# A nanobody against a SUI1 family protein

The target is a protein of the SUI1 family of translation initiation factors, from Chloroflexota; the sequence shown may be just one domain of it. The binding site is mostly helical, with a few loop residues, and mixes hydrophobic side chains with charged and polar ones.

Target sequence: MSNNKTVWSSEEGDLRKKQSASHTKSLPPQQQTIYLHRETSGRNGTPVSLVKNLVLSAEDMKALAKKLKQQCGTGGTIKDGVIEIQGEHRQKIAEILMKLGYKVKIAGG

The binder is a nanobody (VHH) of 115 residues, with three binding loops called CDR1, CDR2 and CDR3.

Starting sequence: QLQLVESGGGLVQAGGSMRLSCAASRNISDAIVGWHRQAPGKQRELVAKIFSSMTDYADSVKGRFTISRDNTKNTVYLQMNSLKVEDTAVYYCAAEDLDEGRTYWGQGTQVTVSS

In silico complex, binder last:
């Protein structure tokens, strides 16, 4: 009973190498709405596109972030469960997410 | 250039199960892969799609069908449970390459559900 929990906890110790703000299991895209925000970053006020409200496993989050960076031709990172893509790319990101089955809202104009 | 080959179709009784396979000629881990179906006299419709482990299903098959993938074999599967006569159709595999903006189609596999 508790031994199974303990074994899984030991395996989760190995999961620290995979650190990210991730979930054990991804929600299906149709069960959630994704919010796209624009913020500025750094000294120069460079725009950053934020992809919020993702409930994805670490594997899915990395795969999505990689594809978004490739499609937008820019850099990005994952921080606290949010994908950050350098530049103003919210419309392109929305198109990709809608192809995956997400409902998408672009917030903050 | 991408080839998709479907397999696993055939005749099955209502209430039964069947698994379809879609084998790709190259790595498709970065593609959106879907199963579509076309019943006689109807338009082709999306049944399920997958990107990485993210899945989406048509309402008519939710809870009965499961799409999955094995990237080591470049293969996507459709597990179909609790089959109904209305599921009778030719099932097609499609892969959308987002970098090229192209969709590749297989030739289809017949699924016939008898009552």
């Amino acid at each position: 009973m508790s031994n199974n929990k303990t074994v899984w906890s030991s395996e989760e110790g190995d999961l620290r190498k995979k650190q990210s703000a991730s979930h054990t299991k991804s929600l299906p895209p149709q069960q959630q709405t994704i919010y796209l925000h624009r913020e500025t970053s750094g000294r120069n006020g460079t725009p950053v596109s934020l992809v919020k409200n993702l409930v994805l496993s670490a594997e899915d989050m990395k795969a999505l972030a990689k594809k978004l960076k490739q499609q937008c031709g820019t850099g990005g990172t994952i921080k606290d469960g949010v994908i950050e893509i350098q530049g103003e790319h919210r419309q392109k990101i929305a198109e990709i997410l809608m192809k995956l089955g997400y409902k998408v809202k672009i917030a903050g104009g | 250039q991408l080839q998709l080959v479907e397999s696993g179709g055939g005749l099955v009784q209502a209430g039964g199960s069947m698994r379809l396979s879609c084998a790709a000629s190259r790595n498709i881990s970065d593609a959106i892969v879907g199963w579509h179906r076309q019943a006689p006299g109807k338009q082709r419709e999306l049944v399920a799609k997958i990107f990485s482990s993210m899945t989406d299903y048509a309402d008519s098959v939710k809870g009965r069908f499961t799409i999955s993938r094995d990237n080591t074999k470049n293969t996507v599967y459709l597990q179909m449970n609790s089959l109904k006569v209305e599921d009778t159709a030719v099932y097609y595999c499609a892969a959308e390459d987002l970098d090229e903006g192209r969709t590749y189609w297989g030739q289809g596999t017949q699924v016939t559900v008898s009552s």

Residues are numbered sequentially along each chain, not by an antibody scheme. All structures and effects on binding described here are computed predictions, not measurements. Each round makes one substitution in the running best, which at first is the starting design, and compares the two.

## The CDR2 and CDR3 contacts

Does the binder attach to the target better after M54T? No, it is predicted to attach far less well. In CDR2, Met54 rests against the target's Pro29, Leu56, Asp60 and Tyr102, a largely hydrophobic patch. With threonine there, the binder cannot be placed reliably on the target. A short side chain bearing a hydroxyl group is probably a poor cover for this greasy surface, and Met54 stays.

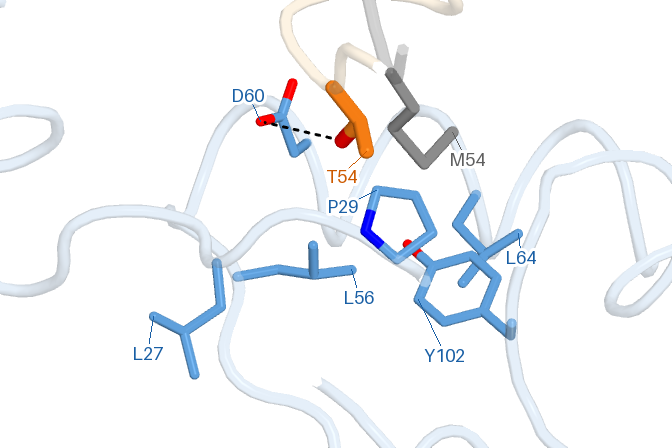
M54T beside target Pro29, Leu56, Asp60 and Tyr102, with the old side chain in gray, the new one in orange and the target's residues in blue. Dashes in these pictures mark polar contacts in a single prediction; the description keeps to bonds found in a majority of the models.

Which bin does K49G belong in: stronger binder, weaker binder or no change? Weaker binder, by prediction. Lys49 of CDR2 donates a hydrogen bond to the backbone of target Lys99 and lies against target Leu100. Glycine has no side chain to do either job, which may be why the variant's position on the target is uncertain. The running best keeps its lysine.

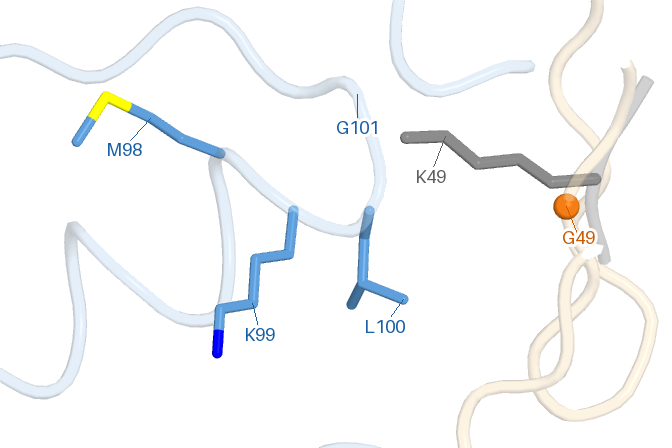
K49G with target Met98, Lys99, Leu100 and Gly101.

Is L98W expected to increase the binder's affinity? No, little change is expected. Leu98 in CDR3 touches target Lys67 and Gln71, and its backbone hydrogen-bonds to that glutamine. Tryptophan touches both and also reaches target Ile96 and Lys99, but the hydrogen bond disappears, as does a salt bridge from binder Asp99 to target Lys67. The wider packing and the lost polar contacts seem to cancel, so Leu98 remains.

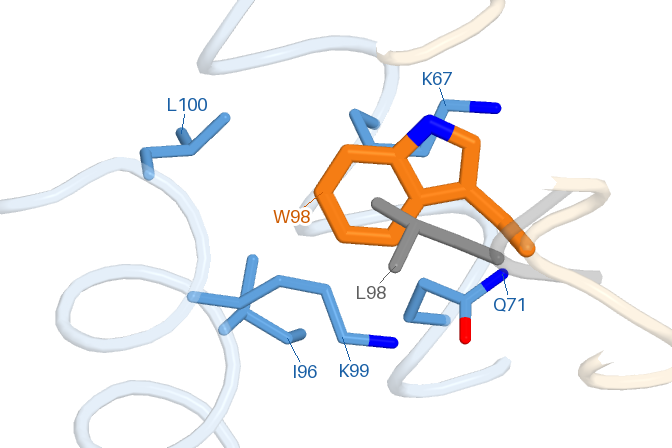
L98W among target Lys67, Gln71, Ile96 and Lys99.

If the S52T variant were made, would it lose grip on the target? Yes, its grip is predicted to loosen. Ser52 in CDR2 forms a hydrogen bond with target Asp60, whereas the threonine variant settles into no dependable arrangement. Threonine still offers a hydroxyl, so its extra methyl group, branching close to the backbone, may sit awkwardly, though there are no contacts to confirm this. Serine is retained.

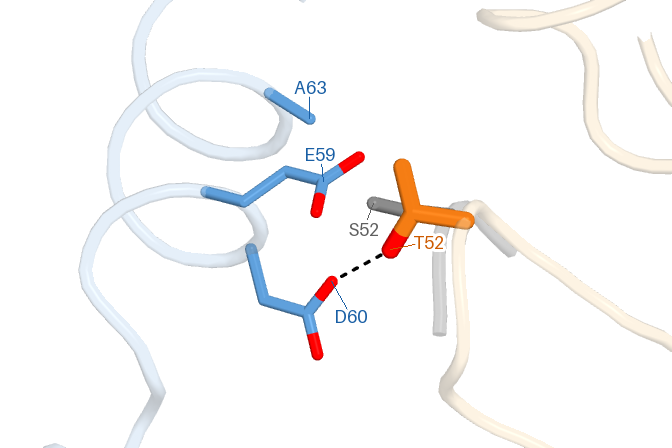
S52T near target Glu59, Asp60 and Ala63.

Does D99Q make this a weaker binder? Yes, a weaker binder is predicted. In CDR3, Asp99 makes a salt bridge with target Lys67 and a hydrogen bond with target Gln71. Glutamine can form hydrogen bonds but has no charge to pair with a lysine, and no trustworthy model of the complex emerges. The missing charge is a plausible cause, and the substitution is dropped.

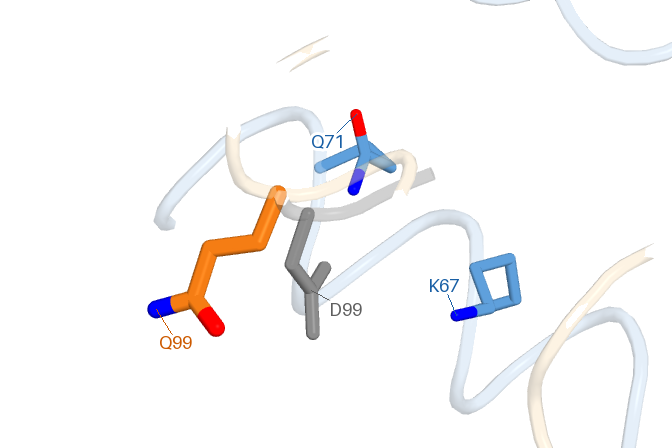
D99Q with target Lys67 and Gln71.

After F51V, does the binder attach better than before? No, its computed attachment is far poorer. The ring of Phe51 in CDR2 lies against target Ala63, Lys67 and Leu100, bridging two helical stretches. Valine is hydrophobic too, but probably too short to span them, and the variant finds no clear seat on the target. Phe51 stays in place.

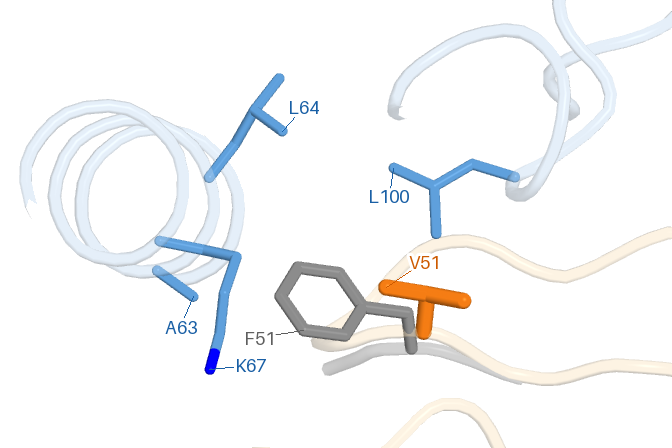
F51V, with the variant laid onto the earlier design's pose, beside target Ala63, Leu64, Lys67 and Leu100.

## The edge of the site at target Gln30

Does D56R sort as a stronger binder, a weaker binder or no change? It sorts as weaker in the prediction. The binder's Asp56, in CDR2, only grazes target Gln30, Leu100 and Gly101. Arginine has more reach, yet it leaves the binding geometry unresolved. A flexible, positively charged side chain may have little to gain beside these uncharged residues, and the starting design remains the running best.

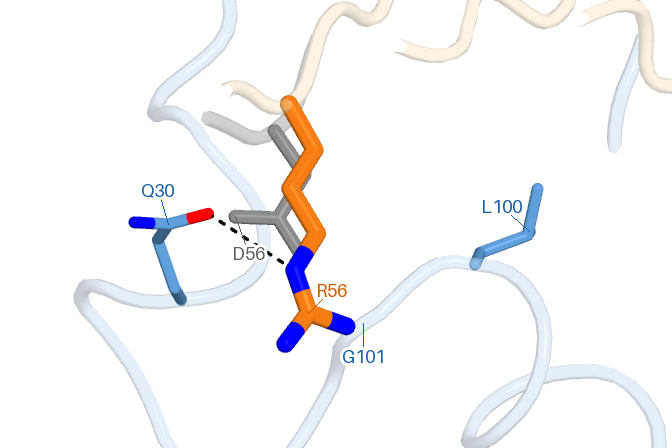
D56R near target Gln30, Leu100 and Gly101.

Is D56Y expected to raise affinity for the target? Yes, a large increase is expected. Where aspartate hardly made contact, the binder's Tyr56 settles against target Gln30 and Gly101, and the backbone of its neighbour Tyr57 gains a hydrogen bond to the same glutamine. A flat ring probably suits the surface offered by a glutamine and a glycine. The gain comes even though binder Asp99 loses its salt bridge to target Lys67. This variant becomes the running best.

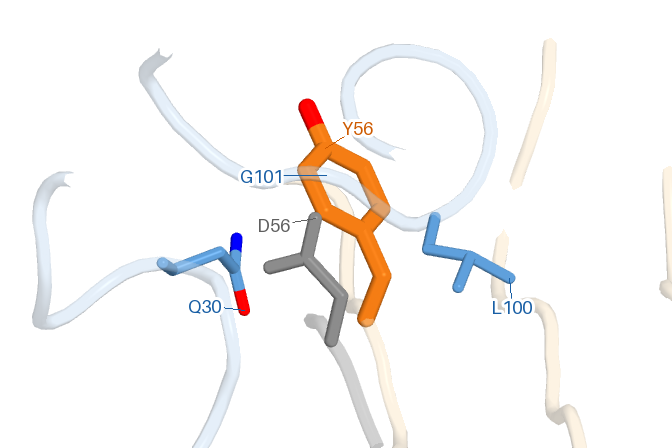
D56Y with target Gln30, Leu100 and Gly101.

## Side chains facing the target's helices

Would the S52N variant lose grip on the target? Yes, its modelled grip loosens greatly. Like serine, asparagine at this CDR2 position hydrogen-bonds to target Asp60, and it adds contact with target Ala63. Nearby, however, binder Met54 no longer touches target Tyr102. These small shifts do not explain so large a drop, but they suggest that keeping the hydrogen bond is not enough. Ser52 is kept.

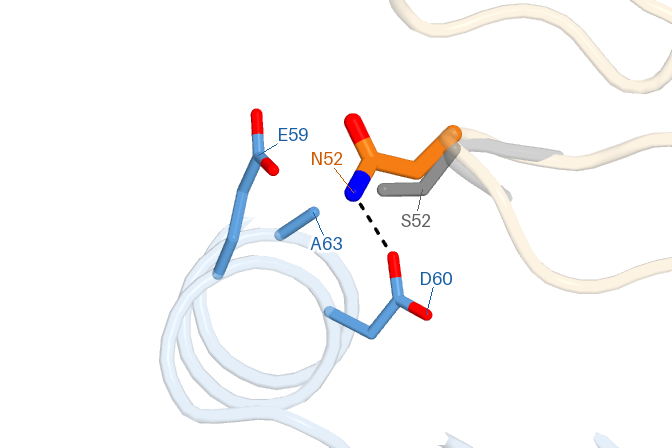
S52N beside target Glu59, Asp60 and Ala63.

Might D99S make the nanobody a weaker binder? Yes, it is computed to be weaker. In the running best, Asp99 of CDR3 still has its hydrogen bond to target Gln71. The shorter serine only brushes that residue, and binder Leu98 loses a contact it had with target Lys99. Aspartate may help to hold this part of the loop against the target even without a steady salt bridge, and it is retained.

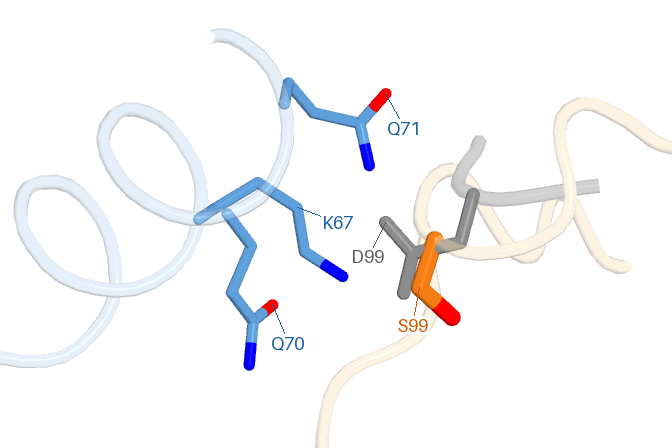
D99S near target Lys67, Gln70 and Gln71.

Does Y56K leave the binder better attached? No, it is predicted to attach far less well. The packing of binder Tyr56 against target Gln30 and Gly101 gives way to a complex too uncertain to describe. Lysine, like arginine earlier, is long, flexible and positive. Together these rounds suggest that this CDR2 position benefits from a broad, uncharged ring, and that reach alone does not help. Tyr56 stays.

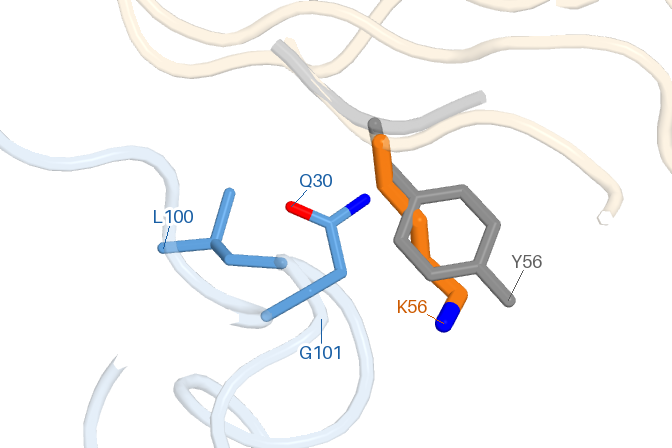
Y56K beside target Gln30, Leu100 and Gly101.

Where does D99L fall: stronger, weaker or unchanged? The prediction is a weaker binder. Leucine trades the hydrogen bond between binder Asp99 and target Gln71 for packing against target Gln70, and binder Leu98 again loses touch with target Lys99. An amide, a hydroxyl and a hydrocarbon have now all fared worse at this CDR3 position, which points to a preference for negative charge near target Lys67. The running best is unchanged.

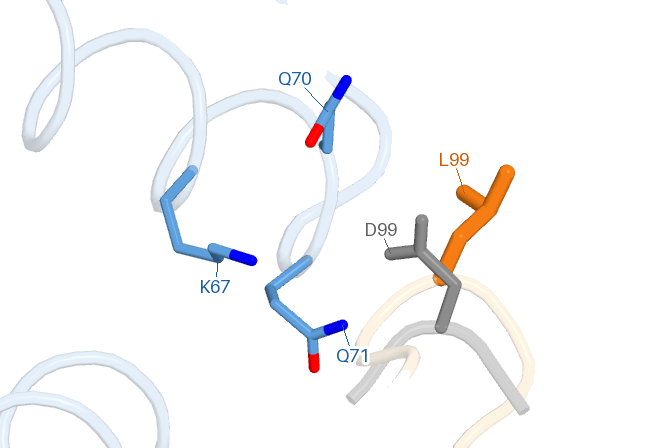
D99L with target Lys67, Gln70 and Gln71.

Should S53R be expected to increase affinity? No, a large decrease is expected. In the running best, Ser53 of CDR2 hydrogen-bonds to target Asp60 through its backbone. Arginine might seem a natural partner for that acid, but the variant has no convincing placement. A backbone bond requires a close approach, which may leave too little room for so long a side chain. Ser53 remains.

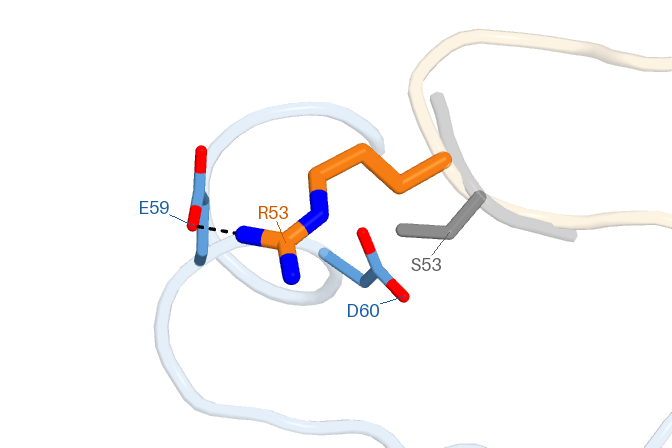
S53R near target Glu59 and Asp60.

If S52H were made, would the binder's grip loosen? No, its predicted grip stays about the same. Histidine gives up serine's hydrogen bond to target Asp60 and leans on target Ala63, while binder Asp99 regains its salt bridge with target Lys67. Meanwhile binder Asp30 loses a backbone hydrogen bond to that lysine, and binder Phe51 and Met54 part from target Ala63 and Tyr102, respectively.

Gains and losses may balance, but the contacts do not show clearly why this CDR2 position tolerates histidine when it does not tolerate threonine or asparagine. With no advantage, the substitution is not carried forward.

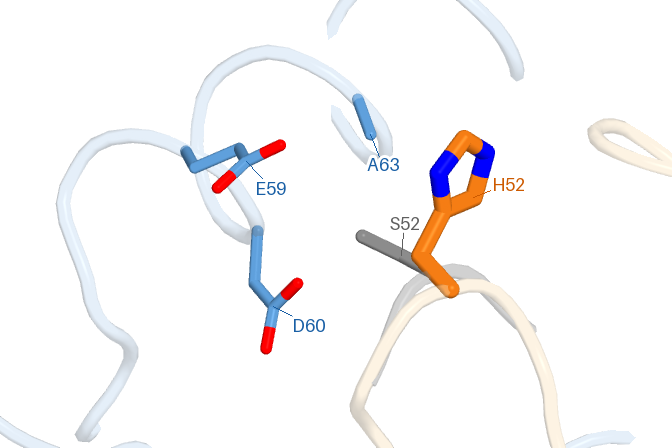
S52H with target Glu59, Asp60 and Ala63.

## CDR1 and the far end of CDR2

Does A31M make this a weaker binder? Not weaker; it is in fact predicted to be stronger. Neither alanine nor methionine at this CDR1 position keeps up any contact with the target, although binder Asp99 recovers its salt bridge with target Lys67. The effect is presumably indirect, perhaps through the way the loops sit against each other, but the contacts do not establish a cause. Met31 joins Tyr56 in the running best.

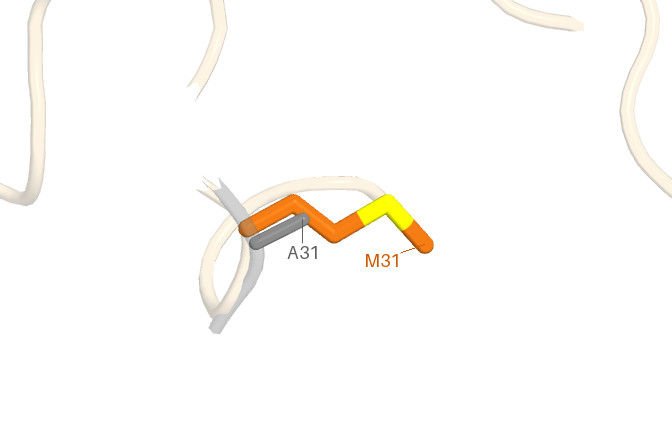
A31M, with no target residue close enough to be drawn.

Does the binder attach better once Y57N is made? No, it is modelled to attach about as before. Tyr57 in CDR2 hydrogen-bonds to target Gln30 through its backbone, and asparagine does the same. A bond made by the main chain can survive a change of side chain, which probably accounts for the tolerance. The running best keeps Tyr57.

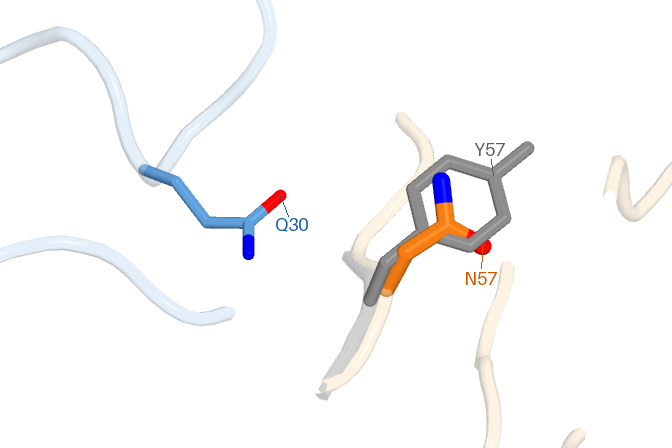
Y57N beside target Gln30.

Is M54I a case of stronger binding, weaker binding or no change? Stronger binding is predicted. Isoleucine in CDR2 keeps methionine's contacts with target Pro29, Leu56 and Asp60 and gives up the one with target Tyr102, while binder Phe51 gains contact with target Leu64. A compact, less flexible hydrophobic side chain may let the loop sit more snugly. Threonine is branched in the same way yet fared far worse, so nonpolar bulk seems to be what counts. Ile54 is carried forward.

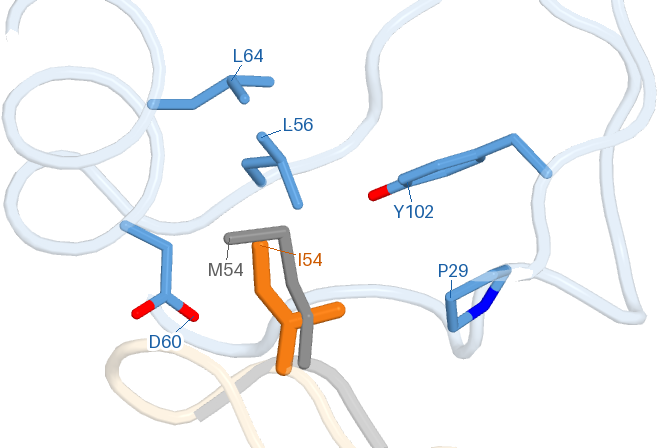
M54I among target Pro29, Leu56, Asp60, Leu64 and Tyr102.

## The whole interface

The best design overall carries A31M, M54I and D56Y. It is predicted to bind far better than the starting design, and its interface is modelled with confidence.

Final sequence: QLQLVESGGGLVQAGGSMRLSCAASRNISDMIVGWHRQAPGKQRELVAKIFSSITYYADSVKGRFTISRDNTKNTVYLQMNSLKVEDTAVYYCAAEDLDEGRTYWGQGTQVTVSS

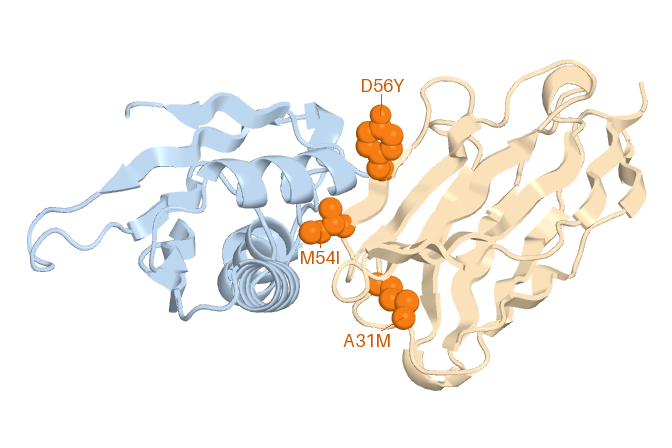
The whole final complex, with the target in pale blue, the binder in pale orange and the side chains that differ from the start as orange spheres.

The predictions favor a binder whose CDR2 carries most of the interface. They favor an aromatic ring at position 51 across target Ala63, Leu64, Lys67 and Leu100, a hydrophobic side chain such as isoleucine at 54 against target Pro29 and Leu56, and tyrosine at 56 over target Gln30 and Gly101.

Polar contacts surround this packing. Binder Lys49 bonds to the backbone of target Lys99, and binder Ser52 and Ser53 hold target Asp60. Acidic side chains meet the target's lysines: binder Asp30 and Asp99 pair with target Lys67, and binder Glu96 with target Lys99, though of these acids only Asp99 is varied here. Methionine is favored over alanine at binder position 31 despite making no steady contact, while His52, Asn57 and Trp98 in the binder are tolerated without benefit.

The predictions advise against shrinking the binder's Lys49 or Phe51, putting threonine or asparagine at 52, placing a small polar residue at 54, introducing long, positive side chains at 53 or 56, and removing the negative charge at 99.